Mutations in an antibody Fv against a PqqD family protein

The target was a PqqD family protein from Lachnospiraceae: MERDEKSSVTLSSSETQEHLPEGTKEENVRVFRANPNFLLREVAGESVLVPVGEAGMFENSVISLNETCSFLWKLFQEPRSAEDVIAEARKEYSDPDGEMEQGIKDFIREYLQYGLLKEE

The starting Fv, with heavy (HC) and light (LC) chains each numbered sequentially: VH: QITLKESGPTLVKPTQTLTLTCTVSGFSLTKYGVHWIRQPPGKALEWLGVILAEGAVLYNAAFMSRLTITKDNSKNQVVLTMNNMDPVDTATYYCARSMKPSPVIDYWGQGTLVTVSS VL: DIQMTQSPSSLSASVGDRVTITCKASQDIDDDLAWYQQKPGKAPKLLIYDASTRFTGVPDRFSGSGYGTDFTFTISSLQPEDIATYFCQQYYSTPQTFGQGTKLEIK

The predicted pose of the binder on its target:
């Protein structure tokens, strides 16, 4: 069954953009993990990231995730490469526009910029 | 060529819900995040939140209970909804683009003044 | 929230003068600081980001420096068109926060 991706994950593949380097060997593969100072919770039907542990004194901000971003966040609870996550996403979602791979790479880049993901 | 334009009501009564629409041109909402910022008269700018290119929304917790940011990528629109408006919410409201690769704001809309009054 | 304190709140200078505005963060923000120019009735414009990098199309007379908590914005030779309010912003953490602004006038 195809899940509706929210507009964010069906994004952009249009140009060559700077994206994560391709690993040529396993020891060169970049691996990412969800920032352990944020915990995913469901509140009133919305998926939100809540600061926890040492992050209890983190910024006065709240992060709301759509369904697709929540799915990707859950995969990053364990250290994973972009390729691993793309493979898992293909099991759950159709990719009629051929944009899934670039969308996941864009997710990783954007979440690294905001400190929501960490590179291991 | 990059533009953002805020539209919506300029006068809102206390307790009503404000809905503002940011229409963007010259870039794709699938590639860039969009912030909402407001400036009360005579006061510093206040960051309300950002909707990321991938659809997550980061909210300022001070407003989270009554603030919703959504978007429609195909219509090039980002929508701010703020419930239970109060006269202290009188401000000029801006939408603005997040720059890549940095989360800094590079292009701002002209802003729209929203007055909350009986 | 990270507080951003600008100094001075207003400034009057002559064409050709060197103008310096400072911004102090309440905690270390690395170099995640931007400077904006806003003319009356107009949208803000980005001038400097990452503390010292000029945005595309910004004239050489505008520069920035700093790291950590203390940041400086400089106009090396003031021009008539530089009349505006200037403000800093941190994006190290959310909520992103802004300085109160410095109103620059020409004598």
């Amino acid at each position: 069954m195809e899940r509706d991706e929210k507009s964010s994950v069906t994004l952009s593949s249009s140009e060559t953009q700077e994206h994560l380097p391709e690993g040529t060997k396993e020891e060169n593969v970049r691996v990412f993990r969800a920032n352990p100072n944020f915990l995913l919770r469901e509140v009133a039907g919305e998926s939100v990231l809540v600061p926890v542990g040492e992050a209890g004194m983190f910024e006065n901000s709240v992060i709301s995730l759509n369904e697709t971003c929540s799915f990707l966040w859950k995969l990053f609870q364990e250290p994973r490469s972009a390729e691993d996550v793309i493979a898992e996403a293909r099991k759950e979602y159709s990719d009629p526009d051929g944009e899934m791979e670039q969308g996941i790479k864009d997710f990783i880049r954007e979440y690294l910029q905001y400190g929501l993901l960490k590179e291991e | 060529q990059i533009t953002l334009k805020e539209s919506g009501p300029t006068l809102v009564k206390p307790t009503q819900t404000l809905t503002l629409t940011c229409t963007v041109s010259g870039f794709s909402l699938t590639k860039y995040g969009v912030h909402w910022i407001r400036q009360p008269p005579g006061k510093a700018l206040e960051w309300l939140g950002v909707i990321l290119a991938e659809g997550a929304v980061l909210y300022n917790a001070a407003f989270m209970s009554r603030l919703t940011i959504t978007k429609d990528n195909s219509k090039n629109q980002v929508v701010l909804t703020m419930n239970n408006m109060d006269p202290v919410d009188t401000a000029t409201y801006y939408c603005a683009r997040s720059m890549k690769p940095s989360p800094v704001i590079d292009y701002w809309g002209q802003g729209t003044l929203v007055t909350v009054s009986s | 929230d990270i507080q951003m304190t600008q100094s001075p709140s207003s400034l009057s200078a002559s064409v050709g003068d060197r103008v310096t505005i400072t911004c102090k963060a309440s905690q270390d923000i690395d170099d995640d600081l931007a400077w904006y120019q806003q003319k009356p009735g107009k949208a803000p414009k980005l001038l400097i980001y990452d503390a010292s990098t000029r945005f595309t199309g910004v004239p050489d007379r505008f520069s920035g420096s700093g790291y950590g908590t203390d940041f400086t914005f400089t106009i090396s030779s003031l021009q008539p068109e530089d009349i505006a309010t200037y403000f800093c912003q941190q994006y190290y953490s959310t909520p992103q926060t802004f300085g109160q602004g410095t109103k620059l006038e020409i004598k």

Every structure and binding outcome here was predicted by computation, and none was measured in an assay.

1. The first candidate carried HC A56D, in CDR-H2, and was predicted to bind about as tightly as the starting design. Ala56 had rested against target Tyr111. The aspartate also reached target Leu65 and Cys69 and hydrogen-bonded to Tyr111 and the Asn66 backbone. Elsewhere, hydrogen bonds to target Glu110 and Tyr114 disappeared, perhaps offsetting those gains. The starting design remained the current lead.

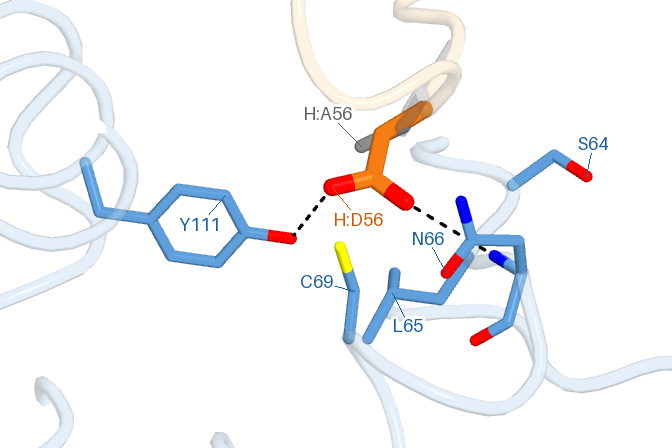
HC A56D near target Leu65, Asn66, Cys69 and Tyr111, with the old side chain in gray, the new one in orange and target residues in blue. Dashes in these pictures mark polar contacts in a single prediction; the text counts only contacts that most of the models share.

2. Together, HC T30I in CDR-H1 and LC S93R in CDR-L3 left predicted binding essentially unchanged. HC Thr30 had packed against target Leu11, whereas isoleucine only grazed Lys6 and Ser8. LC Arg93 formed a salt bridge with target Glu59, where serine had lacked a steady partner, but hydrogen bonds were lost elsewhere. Neither mutation was kept.

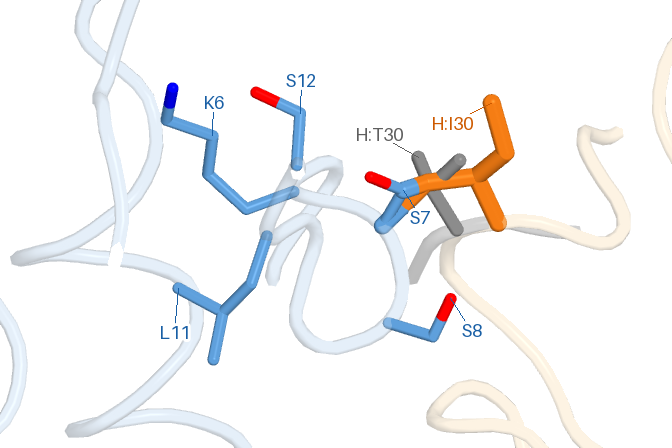
HC T30I with target Lys6, Ser8 and Leu11.

3. With HC E54L applied in CDR-H2, modelled binding was enhanced. Glu54 had held its negative charge close to target Asp106 and Glu110. Leucine kept the packing against target Phe107 and the backbone hydrogen bond to Asn66, though not the contacts with Leu11 and Glu110. Relief of charge repulsion probably outweighed those losses, and this candidate became the current lead.

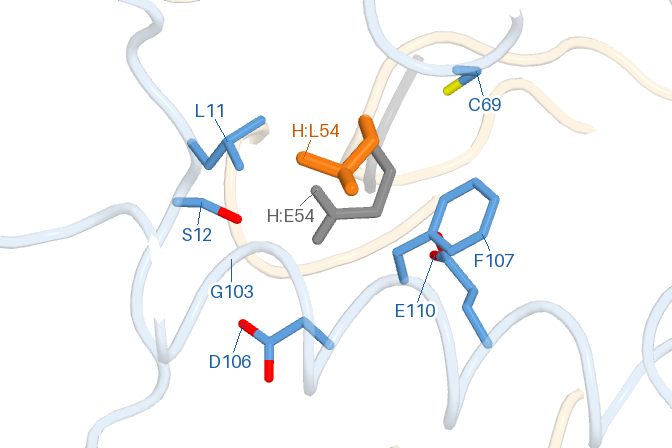
HC E54L with target Asp106, Phe107 and Glu110.

4. Our calculations indicated that HC V50Y, in CDR-H2, disfavored complex formation relative to the current lead. Val50 had sat against target Tyr114, but with tyrosine the complex could not be modelled reliably. A large aromatic ring may not have fitted the space that held a compact valine. Valine stayed.

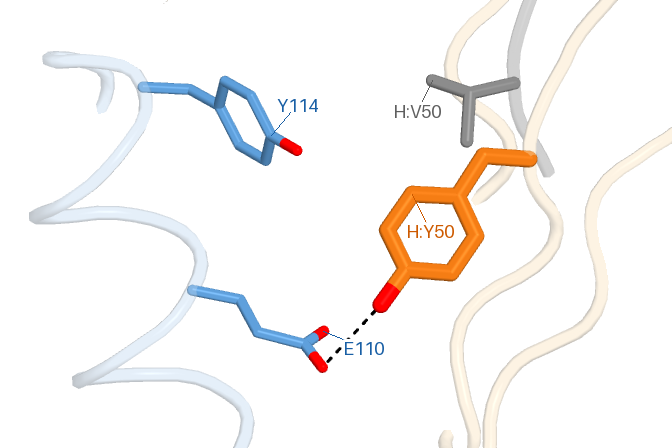
HC V50Y with target Glu110 and Tyr114.

5. With HC G55T in CDR-H2, the target was predicted to be engaged far worse than by the current lead. Gly55 had only brushed target Ser64 and Asn66, and the mutant's binding arrangement was uncertain, so contacts offered little explanation. Glycine allows backbone angles that are difficult for a branched residue such as threonine, and the loop may have depended on that freedom.

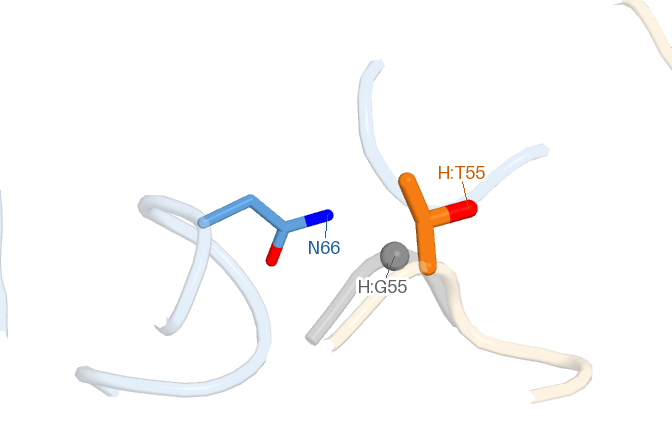
HC G55T beside target Asn66.

6. What HC L58Y did to computed binding was weaken it sharply. In CDR-H2, Leu58 had nestled against target Ile63 and Tyr114, a good match for an aliphatic side chain. The tyrosine candidate could not be placed on the target with confidence. Its longer, rigid side chain and polar hydroxyl plausibly suited this hydrophobic patch poorly, and leucine was retained.

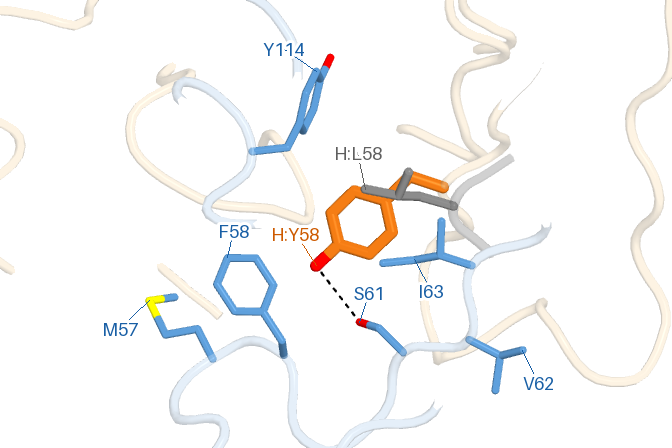
HC L58Y with target Phe58, Ile63 and Tyr114.

7. HC L54Q gave a candidate expected to bind about as tightly as the current lead. Like leucine, glutamine lay against target Phe107. It also touched Asp106, and its backbone hydrogen-bonded to Glu110 in place of Asn66. The tie between a polar and a hydrophobic residue suggested that shedding glutamate's charge had mattered more than adding hydrophobicity. HC Leu54 stayed.

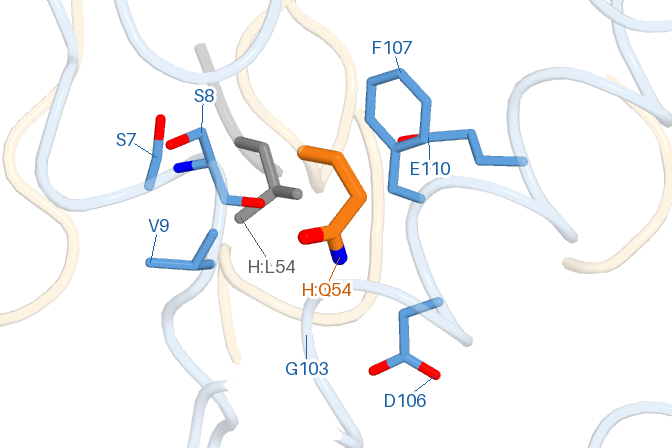
HC L54Q with target Asp106, Phe107 and Glu110.

8. HC T30H, in CDR-H1, made no clear difference to predicted binding. In the current lead, Thr30 had no persistent contact with the target, and histidine merely skimmed target Ser12. Along with the earlier isoleucine candidate, this pointed to a tolerant position at the edge of the interface. The mutation was not carried forward.

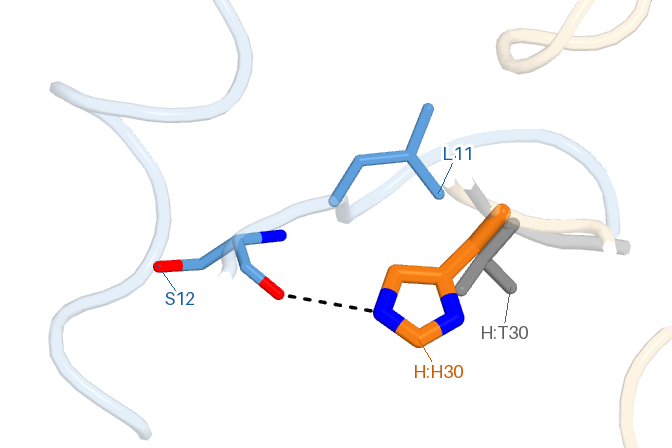
HC T30H with target Leu11 and Ser12.

9. With HC Y59L applied in CDR-H2, computed binding was reduced. Tyrosine and leucine made the same backbone-to-backbone hydrogen bond with target Val62, and HC Ala56 even gained packing against target Tyr111. The contacts did not account for the decline, and the current lead stood.

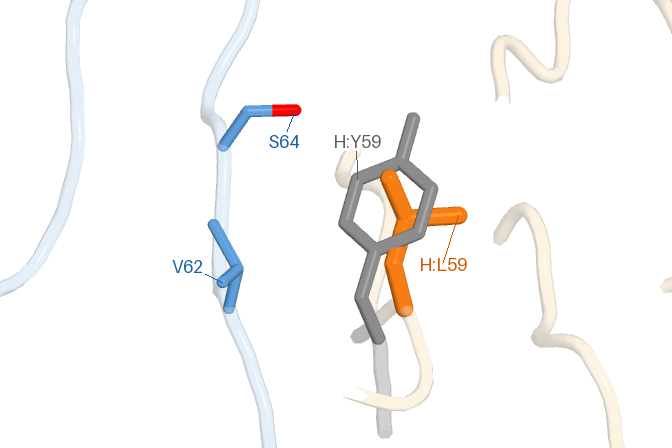
HC Y59L with target Val62 and Ser64.

10. The calculations indicated that HC Y59Q in CDR-H2, combined with HC P101D in CDR-H3, strongly favored complex formation. Gln59 preserved the backbone pairing with target Val62. Pro101 had made a backbone hydrogen bond to target Gln113, a role that passed to HC Lys100, while Asp101 lightly touched target Arg109 and Gln113. A negative charge near that arginine may have helped, but neither mutation was tested alone. Both entered the current lead.

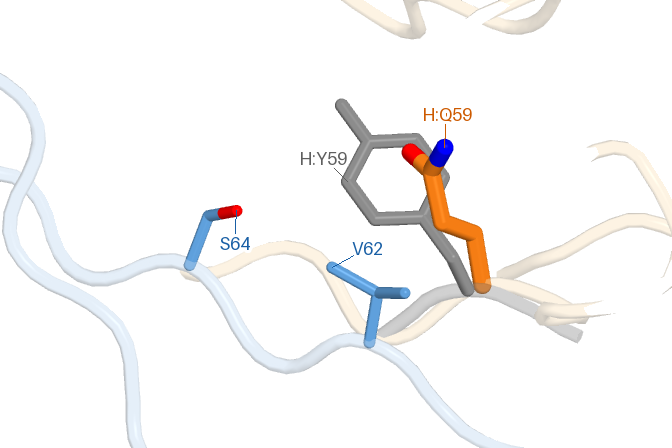
HC Y59Q with target Val62 and Ser64.

11. With HC K31H in CDR-H1 and HC V57Y in CDR-H2, modelled engagement of the target was far worse than for the current lead. Lys31 had formed a salt bridge with target Asp106, whereas histidine made only glancing contact with Thr10 and Arg109. HC Tyr57 kept valine's backbone hydrogen bond with target Ser64 and added packing there. The lost salt bridge was a plausible cause, although the tyrosine could also have contributed. Both mutations were dropped.

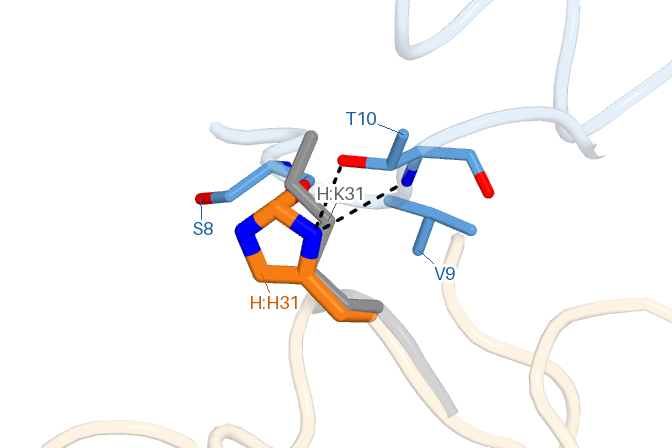
HC K31H with target Ser8, Val9 and Thr10, with the previous binder superimposed on the new pose.

12. The effect of HC K31L on predicted binding was to weaken it greatly. Leucine remained just within reach of target Asp106 and Arg109, but an uncharged side chain could not replace lysine's salt bridge to the aspartate. Because this mutation came alone, it gave firmer support to the idea that a positive charge mattered here. Lysine stayed.

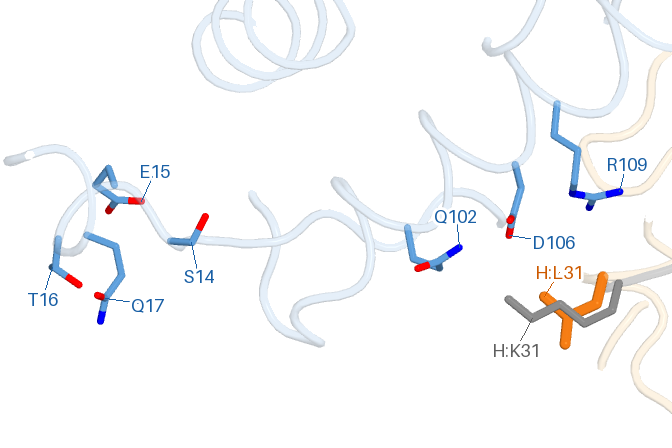
HC K31L with target Gln102, Asp106 and Arg109.

13. The candidate bearing HC P103R, in CDR-H3, was computed to be a looser binder than the current lead. Pro103 had leaned on target Gln113 and Tyr114. Arginine still met Tyr114 and hydrogen-bonded to the Gln113 backbone, but HC Lys100 lost its bond to that glutamine and LC Thr94 lost contact with that tyrosine. Proline's rigid ring may have helped hold these neighbors in position, and it was retained.

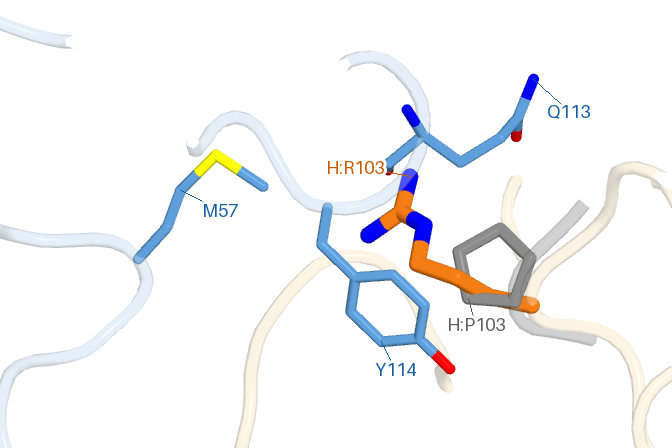
HC P103R with target Met57, Gln113 and Tyr114.

14. HC A53R, in CDR-H2, left modelled binding about where it was. Arginine retained alanine's backbone hydrogen bond to target Glu110, packed against Asp106 and Glu110, and formed a salt bridge with Asp106. Meanwhile, HC Asp101 came close to the like-charged target Asp106, and HC Lys100 lost its bond to target Gln113. These changes may have cancelled out, and the mutation was not kept.

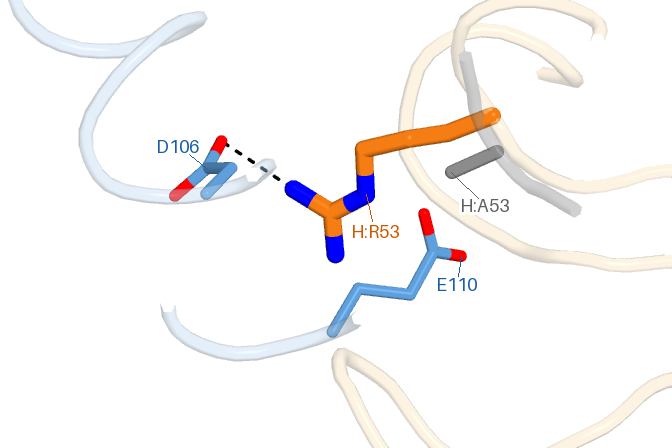
HC A53R with target Asp106 and Glu110.

15. With HC G55A and HC V57I applied in CDR-H2, binding was predicted to fall. Alanine, like glycine, scarcely reached target Asn66, and isoleucine preserved valine's backbone pairing with target Ser64, so the contacts left the result unexplained. A need for glycine at HC position 55 would fit both this candidate and G55T, but the isoleucine's effect could not be separated. The current lead was unchanged.

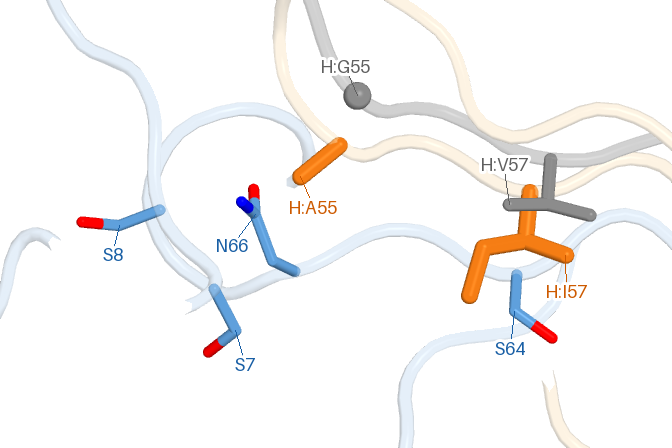
HC G55A and HC V57I with target Ser64 and Asn66.

16. Our calculations indicated that HC S102T in CDR-H3, together with LC T94F in CDR-L3, strongly disfavored complex formation. HC residue 102 stayed in marginal contact, brushing target Gln113 and now also Tyr114. LC Thr94 had hydrogen-bonded to target Ser61 through its backbone and side chain. Phenylalanine gave up those bonds, kept contact with target Tyr114, and added packing against Phe58 and a backbone bond with Met57. Losing the small hydroxyl-bearing residue may have been costly, though the paired mutation left the cause open. Neither was kept.

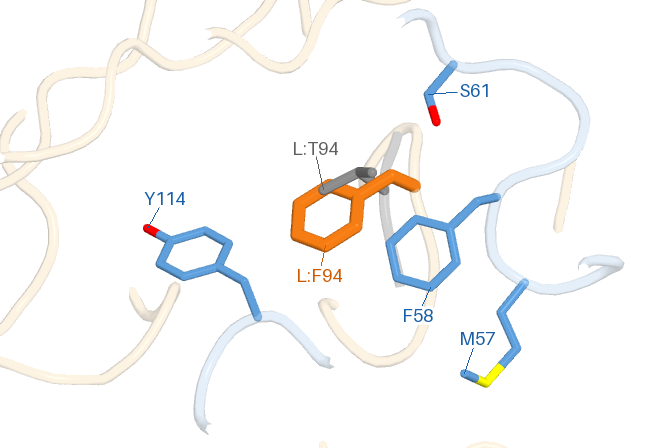
LC T94F with target Met57, Phe58, Ser61 and Tyr114.

17. With HC A53L in CDR-H2, the target was predicted to be engaged better than by the current lead. Leucine kept alanine's backbone hydrogen bond to target Glu110 and added packing against Asp106 and Glu110. Nearby, HC Leu52 gained contact with target Tyr111, and HC Ala56 with target Cys69. Arginine had covered the same acidic residues without a net benefit, so leucine perhaps filled the space with less disturbance to its surroundings. This candidate became the current lead.

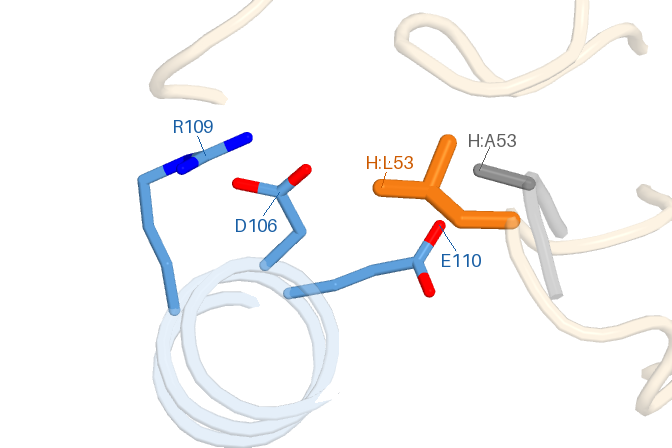
HC A53L with target Asp106, Arg109 and Glu110.

The best design overall was candidate 17, which combined HC A53L, E54L, Y59Q and P101D and was predicted to bind far better than the starting Fv, with a confidently modelled interface.

Its sequence was: VH: QITLKESGPTLVKPTQTLTLTCTVSGFSLTKYGVHWIRQPPGKALEWLGVILLLGAVLQNAAFMSRLTITKDNSKNQVVLTMNNMDPVDTATYYCARSMKDSPVIDYWGQGTLVTVSS VL: DIQMTQSPSSLSASVGDRVTITCKASQDIDDDLAWYQQKPGKAPKLLIYDASTRFTGVPDRFSGSGYGTDFTFTISSLQPEDIATYFCQQYYSTPQTFGQGTKLEIK

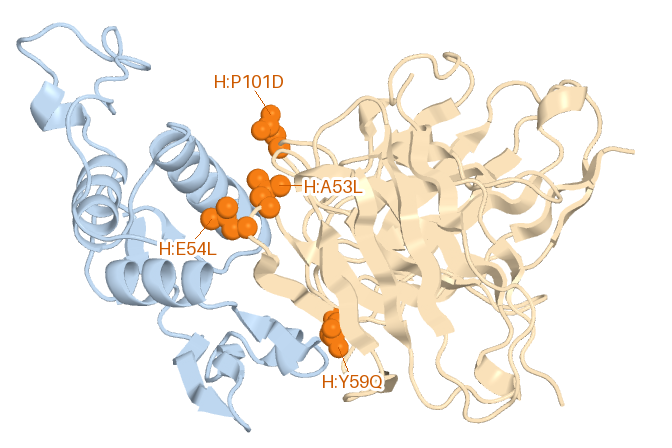
The whole final complex, with the target in pale blue, the binder in pale orange and side chains that differ from the start as orange spheres.

The predictions favored a binder that paired its backbone with the target's strand and adjoining loop, with HC Val57, Gln59 and Ala61 meeting target Ser64, Val62 and Asn60. Beside that pairing, they favored aliphatic side chains, with HC Leu52 and Leu58 covering the patch formed by target Ile63, Tyr111 and Tyr114. HC Pro103 also lay against target Tyr114, and LC Thr94 offered a small hydrogen-bonding side chain to target Ser61.

Along the target helix bearing Asp106, Arg109 and Glu110, the preferred arrangement was a positive residue at HC 31, leucine at HC 53 and an uncharged residue at HC 54. HC Asp101 formed a salt bridge with target Arg109 in the final model, although its benefit was seen only together with HC Gln59.

The predictions argued against glutamate at HC 54, tyrosine at HC 50 or 58, leucine at HC 59, arginine at HC 103, and replacing HC Lys31 or Gly55. Less certainly, they also discouraged a bulky aromatic at LC 94. An added hydrogen bond or salt bridge was no guarantee of better predicted binding when existing contacts were lost along the way.